# Mutating a minibinder against protein deglycase

The target is protein deglycase, possibly just one domain of it. Its site combines a strand, the helical surface beside it and the surrounding loops. The binder is a 94-residue miniprotein that lays a strand along the target's strand and a helix across its helical surface.

Target sequence: MAAKRALVILAKGAEEIETVVPTDLLRRAGITVTVAGLTCKGPVTCSRDVVICPDCSLEDAAKQGPYDVIVLPGGNLGAQNLAEVPQLC

Starting binder: SLEEIARNYYVLQPDGTLVSPTAETLRELARDGAVILLRKGVPPSPEEQVTFQAVHLLNMAFRSPEARREARRHFRRLEAEHPEAVRRFLSYLQ

Computed backbone of the complex, before any changes:
């Protein structure tokens, strides 16, 4: 019986609570959670200056898809961030 | 891409219903707050649904006093309808 798989997409300026709380609780519930950085795998500075290190880049996480659940934290994670997919790292 | 996500995922609503988004509506929802997306064709178990809903409501509660009141209403309903699943969700907070 395979656990559901979740992807949390983390971008600069994201809400820390909306990133960390789902990750923590879904993992406690037995769901495999990958936190993926939108542009790269390096540290991401969130909306209140908490720095979170993702598990991998979104590009790498997508190779391991599909995912049963996707979490999009609020903040500057709007459509422009997803559509831009910048290679700034 | 948002287009691919919009085709293959539902947006989870605070009341537990699932809505098919467009890429444009998904952009708007992500700006306004956290969005939880569930893959089409892979329905959650009732217990998984409660977990996803409770996580969504918790994120919502931090957004504003109005959002917190709305989240509380939905959580009360969720607890009344699924008391054991809600109790298990709360046990994760230990």
């Amino acid at each position: 019986m395979a656990a559901k798989r979740a992807l949390v997409i983390l971008a600069k300026g994201a809400e820390e609570i909306e990133t960390v709380v789902p990750t923590d609780l879904l993992r406690r519930a037995g769901i495999t959670v990958t936190v993926a950085g939108l542009t790269c795998k390096g540290p991401v500075t969130c909306s209140r200056d908490v720095v979170i290190c993702p598990d991998c880049s979104l590009e790498d996480a997508a190779k391991q898809g599909p995912y049963d659940v996707i979490v999009l934290p609020g903040g500057n994670l709007g459509a422009q961030n997803l559509a831009e997919v910048p290679q700034l790292c | 891409s948002l287009e691919e996500i919009a085709r293959n995922y539902y947006v989870l609503q605070p009341d537990g219903t699932l809505v098919s988004p467009t890429a444009e509506t998904l952009r708007e929802l992500a700006r306004d707050g956290a969005v939880i997306l569930l893959r089409k064709g892979v329905p959650p178990s009732p217990e998984e649904q409660v977990t996803f809903q409770a996580v969504h409501l918790l994120n919502m509660a931090f957004r504003s006093p109005e959002a917190r009141r709305e989240a509380r209403r939905h959580f009360r309903r969720l607890e009344a309808e699924h008391p054991e699943a809600v109790r298990r969700f709360l046990s994760y907070l230990q």

All structures here, and all gains, losses and neutral effects, are computational estimates rather than measurements. Each candidate is made from and compared with the reference, the best design so far. Mutations are always in the binder.

## 1. Leu2Ile, Leu37Pro and Phe62Tyr

For this variant, predicted binding deteriorates sharply. Ile2 loses the leucine's contact with target Leu82, while Tyr62 meets target Ile17 as the phenylalanine does. Pro37, in the binder's pairing strand, keeps the backbone hydrogen bond to target Ile70 and the packing against Ile70 and Leu72. Proline lacks an amide hydrogen and suits strands poorly, so I suspect it, though the contacts show no such damage and the mutations are not separated.

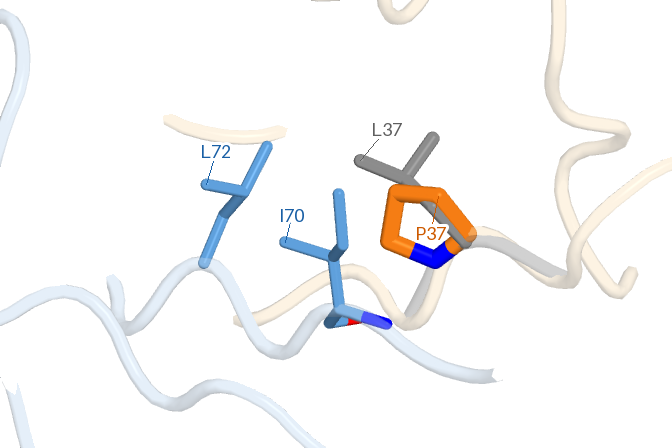
Leu37Pro beside target Ile70 and Leu72, with the old side chain gray, the new one orange and the target's residues blue. In every panel, a dashed line is a polar contact in that particular model; only those that persist from model to model count as bonds in the text.

## 2. Asn59His

In terms of predicted binding, Asn59His is a step backward from the reference. Asn59, on the binder's interface helix, rests against target Glu18 and Pro22, whereas histidine retains only Glu18. The ring may be too bulky to settle between the helices.

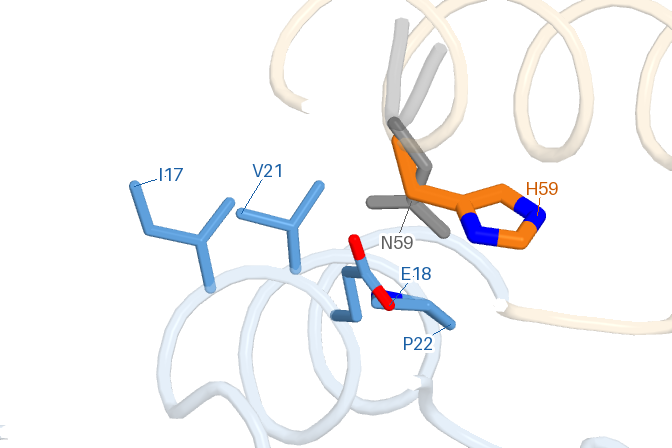
Asn59His with target Ile17, Glu18, Val21 and Pro22.

## 3. Val55Ile

The Val55Ile variant brings no predicted gain or loss. Valine, one helical turn before position 59, covers target Pro22 and Leu25, and the longer isoleucine also reaches Leu26. Elsewhere, binder Val42 loses its contact with target Lys4. The hydrophobic patch appears to have room for the extra carbon, but the candidate is not kept.

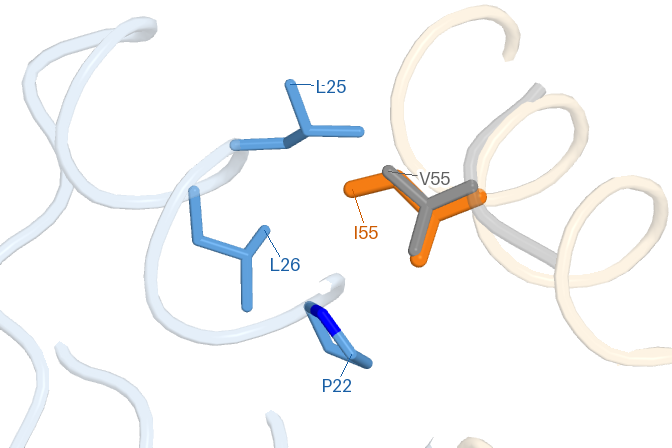
Val55Ile with target Pro22, Leu25 and Leu26.

## 4. Ala54Gly and Asn59Val

With Ala54Gly and Asn59Val, predicted binding improves, and this becomes the reference. Val59 keeps the asparagine's contacts with target Glu18 and Pro22 and adds Val21, while binder Val42 comes away from target Lys4. Neither residue at 54 has a steady target contact. A compact nonpolar side chain facing valine and proline is a plausible explanation, but the gain belongs to the pair.

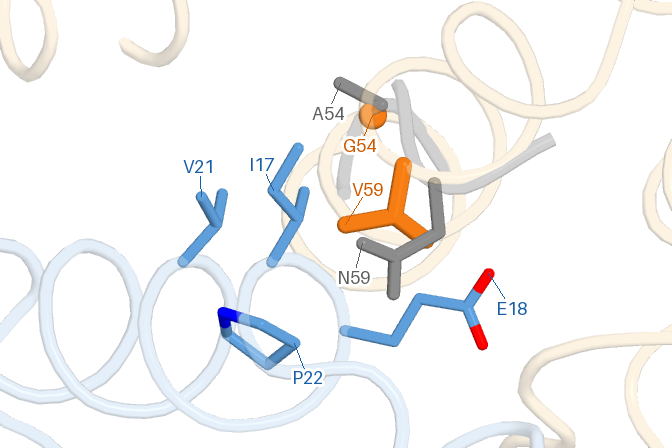
Asn59Val and Ala54Gly with target Ile17, Glu18, Val21 and Pro22.

## 5. Ala30Val

In this model, Ala30Val appears to leave the binder no better or worse at binding. Alanine, in the binder's second helix, only grazes target Leu72 and the loop from Pro73 to Gly75. Valine sits against target Leu72, Ala79 and Leu82, with a backbone hydrogen bond to Gly75. The contacts do not explain why this fuller fit earns nothing, and the reference stands.

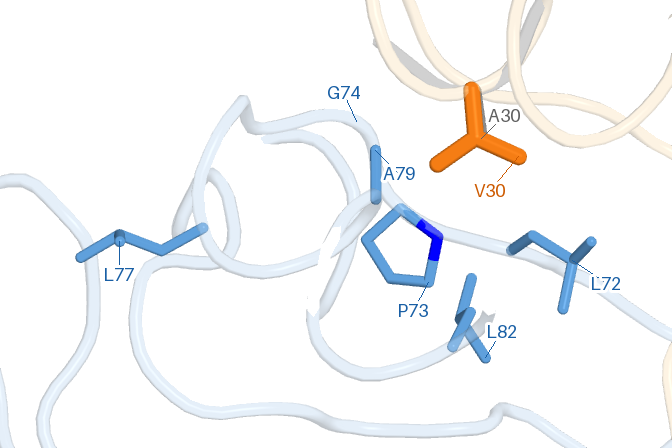
Ala30Val with target Leu72, Pro73, Gly74, Leu77, Ala79 and Leu82.

## 6. Val55Arg and Arg63His

The Val55Arg, Arg63His variant shows much poorer predicted binding. Arg55 reaches target Leu26 as well as Pro22 and Leu25, but brings a charge to that hydrophobic patch. Further along the helix, His63 replaces the arginine's salt bridges to target Glu15 and Glu18 with a hydrogen bond to Glu18. Burying a charge is costly, so Arg55 is a likely cause, although it is not tested alone.

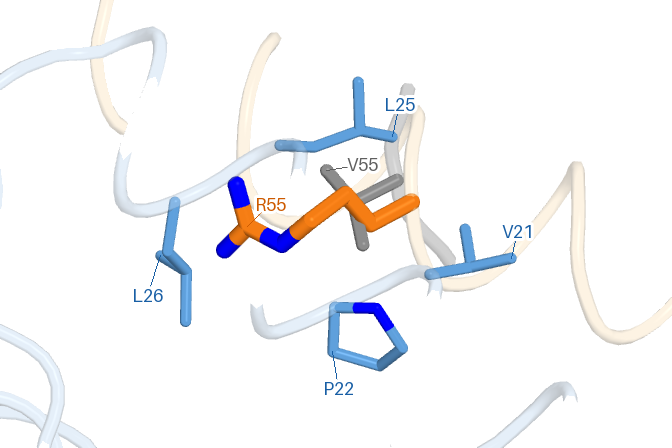
Val55Arg with target Val21, Pro22, Leu25 and Leu26.

## 7. Leu37Thr, Val42Lys and Phe62Tyr

For this variant, binding probably deteriorates. Thr37 keeps the backbone pairing with target Ile70 and adds a hydrogen bond to that backbone, but gives up the leucine's packing on Ile70 and Leu72. In a binder loop, Lys42 forms a salt bridge to target Asp68, which valine only brushes. Tyr62 stays on target Ile17. A short polar residue may suit the greasy strand surface poorly, though any of the mutations could contribute.

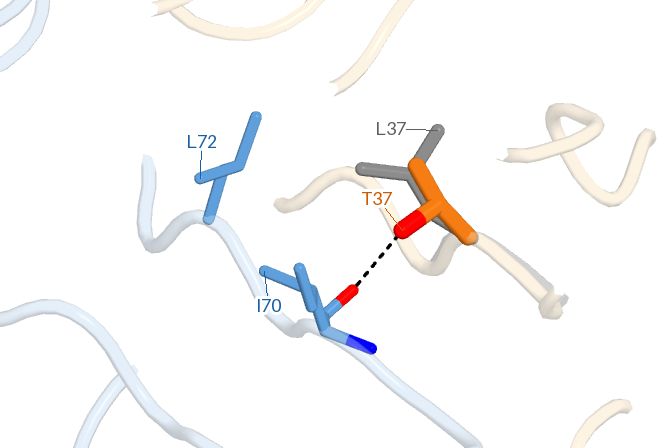
Leu37Thr with target Ile70 and Leu72.

## 8. Val59Phe

In terms of predicted binding, Val59Phe is a step down from the reference. Phenylalanine retains target Glu18 and Pro22 but loses Val21. Histidine also fares worse here, so I infer that the space is ill suited to an aromatic ring, even a nonpolar one.

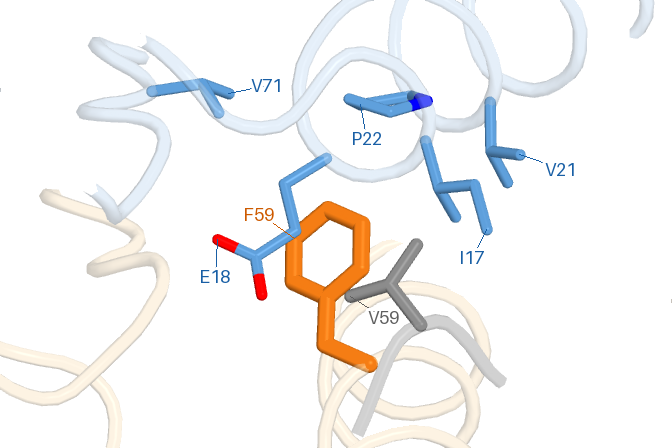
Val59Phe with target Ile17, Glu18, Val21, Pro22 and Val71.

## 9. Leu37Met, Arg63His and Tyr92His

This variant is predicted neither to gain nor to lose, and is not kept. Met37 preserves the backbone bond to target Ile70 without the leucine's packing on Ile70 and Leu72. His63 gives up the salt bridges to target Glu15 and Glu18, only skimming the latter. His92, in the binder's last helix, reproduces the tyrosine's packing on target Arg28 and Ala29 and its backbone hydrogen bond to Arg28.

Neither the leucine packing nor the salt bridges seem indispensable, which strengthens the case against Arg55 in candidate 6.

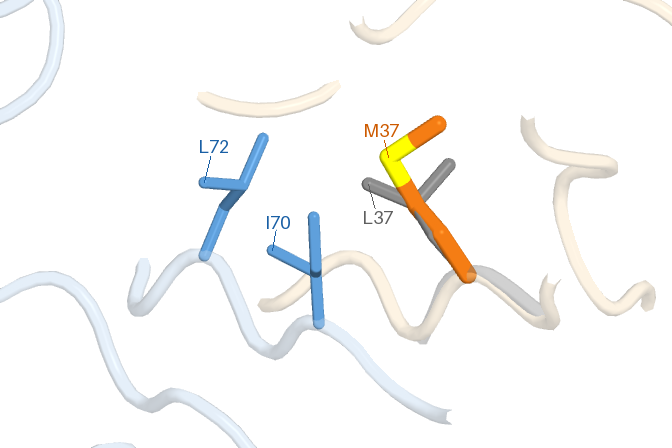
Leu37Met with target Ile70 and Leu72.

## 10. Ala34Tyr and Phe62Gly

With Ala34Tyr and Phe62Gly, predicted binding weakens. Tyr34, in the loop before the pairing strand, still touches target Glu18 and adds Pro22 and Val71, but loses the alanine's backbone hydrogen bond to Glu18. Gly62 leaves target Ile17 without its aromatic partner. Binder Val59 also separates from target Val21, and binder Phe89 from target Leu25. The tyrosine may crowd the interface, or the glycine may loosen the helix.

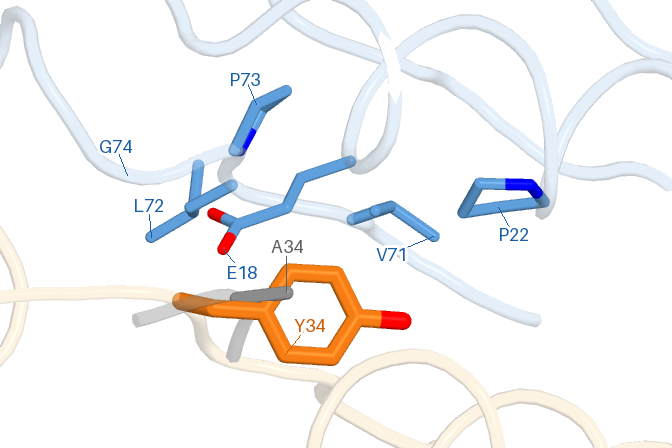
Ala34Tyr with target Glu18, Pro22, Val71, Leu72, Pro73 and Gly74.

## 11. Tyr10Asp, Ala30Val and Val55Ile

In this model, these mutations appear to leave the binder better at binding, and all are carried into the new reference. Val30 again engages target Leu72, Ala79 and Leu82 and the backbone of Gly75, while Ile55 adds Leu26 to Pro22 and Leu25. Position 10, in the binder's first strand, has no steady target contact either way. Ala30Val and Val55Ile are each neutral alone, so small packing gains may be adding up, or Asp10 may act indirectly.

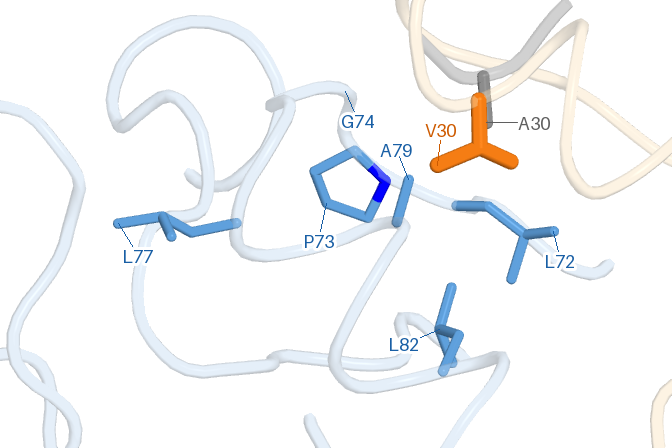
Ala30Val with target Leu72, Pro73, Gly74, Leu77, Ala79 and Leu82.

## 12. Ile5Leu

The Ile5Leu variant shows essentially unchanged predicted binding and is set aside. Isoleucine, in the binder's first helix, lightly touches target Ile9 and Ile70, and leucine only Ile70. Binder Val30 meanwhile trades target Ala79 for Leu77. So loose a contact probably cares little about side-chain branching.

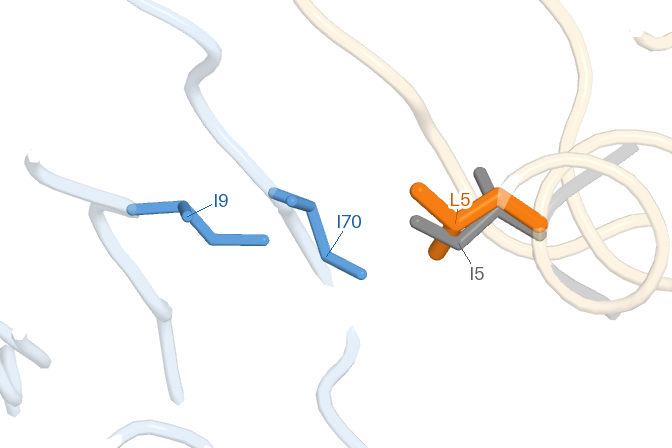
Ile5Leu with target Ile9 and Ile70.

## 13. Ser1Gly

For the Ser1Gly variant, binding probably improves, making it the reference. Serine at the binder's amino terminus just grazes target Leu88, and glycine makes no steady contact. The contacts do not account for this gain.

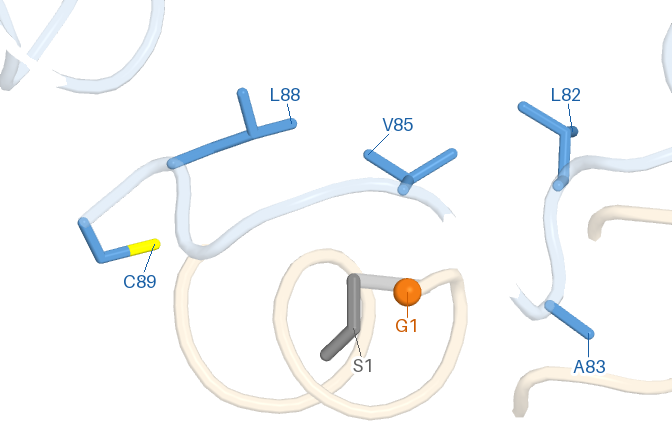
Ser1Gly with target Leu82, Ala83, Val85, Leu88 and Cys89.

## 14. Arg39Pro and Val59Asp

In terms of predicted binding, this pair is neither a gain nor a loss, so the reference stays. At the end of the pairing strand, Pro39 touches target Asp68 but loses the arginine's backbone bond to it and its packing on Pro66 and Tyr67. Binder Tyr9 also stops packing on target Tyr67. Asp59 keeps only target Glu18, releasing Val21 and Pro22.

The contacts do not explain this tolerance, particularly for an acid beside a glutamate. It does suggest that size matters more than hydrophobicity at 59.

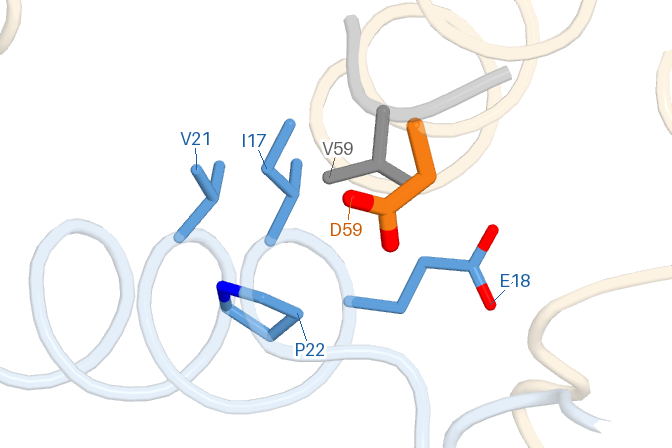
Val59Asp with target Ile17, Glu18, Val21 and Pro22.

## 15. Leu2Ile, Glu47Asp and Phe62Tyr

This variant offers no predicted gain or loss and is not adopted. Ile2 firms up a marginal contact with target Leu82, while the shorter Asp47, on the interface helix, largely withdraws from target Met1. Tyr62 keeps a ring on target Ile17, and binder Arg63 stops packing on target Glu15. Since Leu2Ile and Phe62Tyr are tolerated here, proline looks the likelier cause of the drop in candidate 1, although the background differs.

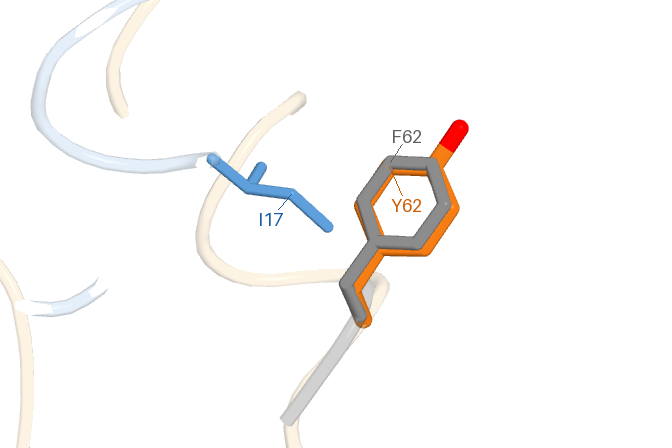
Phe62Tyr with target Ile17.

## 16. Glu48Arg and Leu58Gln

With Glu48Arg and Leu58Gln, predicted binding holds steady, and the reference is retained. Glu48 lies against target Met1 and forms a salt bridge with Lys4. Arginine instead meets target Ile31 and hydrogen-bonds to the backbone of Ala29, which may compensate. Gln58 loses the leucine's faint contacts with target Val21 and Leu25. Binder Val35, Thr51 and Arg63 also stop packing on target Leu72, Met1 and Glu15, respectively, without evident net cost.

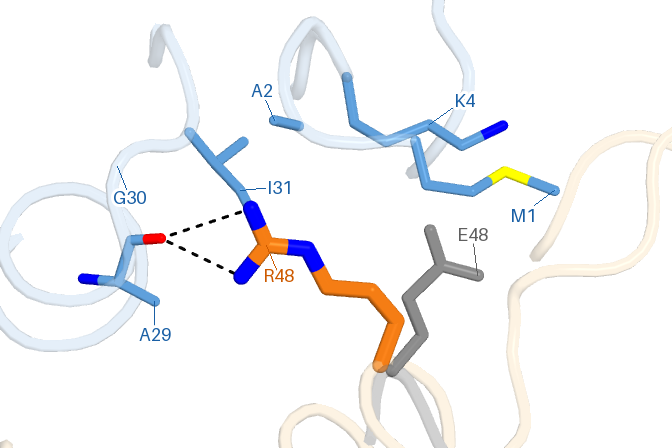
Glu48Arg with target Met1, Ala2, Lys4, Ala29, Gly30 and Ile31.

## 17. Ile36Phe and Arg39His

In this model, Ile36Phe and Arg39His appear to leave binding no better or worse, and neither is kept. Isoleucine, in the pairing strand, only brushes target Val69, Ile70 and Val71, whereas phenylalanine settles against Pro22 and Val71. His39 keeps the backbone bond and packing with target Asp68 but loses Pro66 and Tyr67. Binder Thr51 and Arg63 lose their packing on target Met1 and Glu15. Gains and losses may cancel, or each may be small.

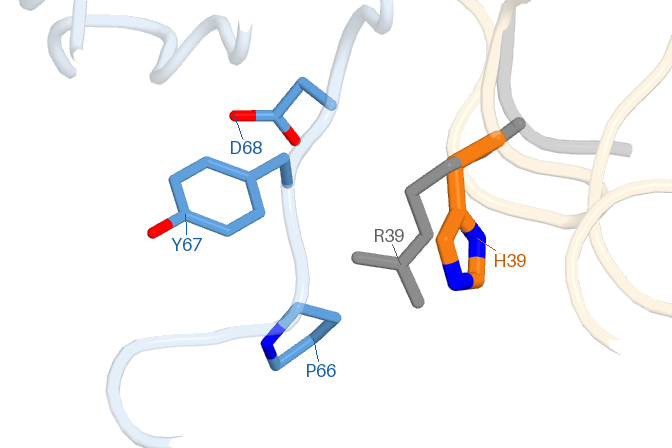
Arg39His with target Pro66, Tyr67 and Asp68.

## The final design and what the target wants

The best design is candidate 13, carrying Ser1Gly, Tyr10Asp, Ala30Val, Ala54Gly, Val55Ile and Asn59Val. It is predicted to bind far better than the starting design, and its interface is modelled with confidence.

Final binder: GLEEIARNYDVLQPDGTLVSPTAETLRELVRDGAVILLRKGVPPSPEEQVTFQGIHLLVMAFRSPEARREARRHFRRLEAEHPEAVRRFLSYLQ

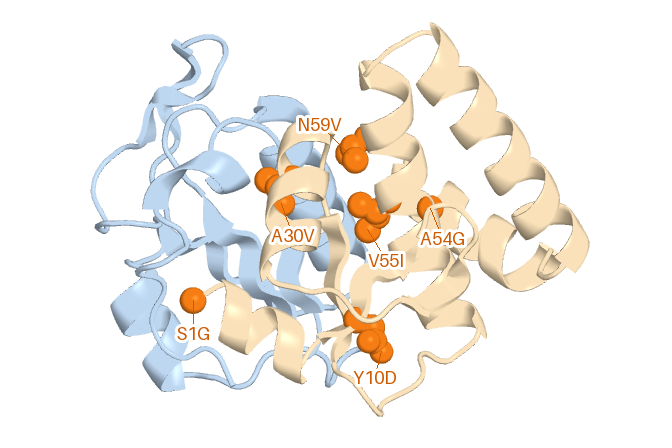
The final complex, with the target pale blue, the binder pale orange and side chains that differ from the start as orange spheres.

The predictions favor a paired strand beside a hydrophobic helix face. Binder Val35, Leu37 and Arg39 pair through their backbones with target Leu72, Ile70 and Asp68. Position 37 appears to prefer leucine or methionine, as candidates with proline or threonine fare worse, while 39 is more forgiving. Binder Tyr9, Leu38, Phe52 and Leu93 add nonpolar packing but are never varied.

On the helix, the predictions favor valine or isoleucine at binder position 55, over target Pro22 and Leu25, and a small residue such as valine at 59. They also favor keeping a ring at 62 against target Ile17 and alanine at 34, although the evidence against Gly62 and Tyr34 comes from a single shared candidate. Valine at 30, against target Leu72, is favored only in combination, and glycine at 1 helps for reasons unknown.

The salt bridges from binder Glu48 and Arg63 appear replaceable. What the predictions argue against is an aromatic ring at 59 and, less directly, proline at 37 or arginine on the hydrophobic patch under 55.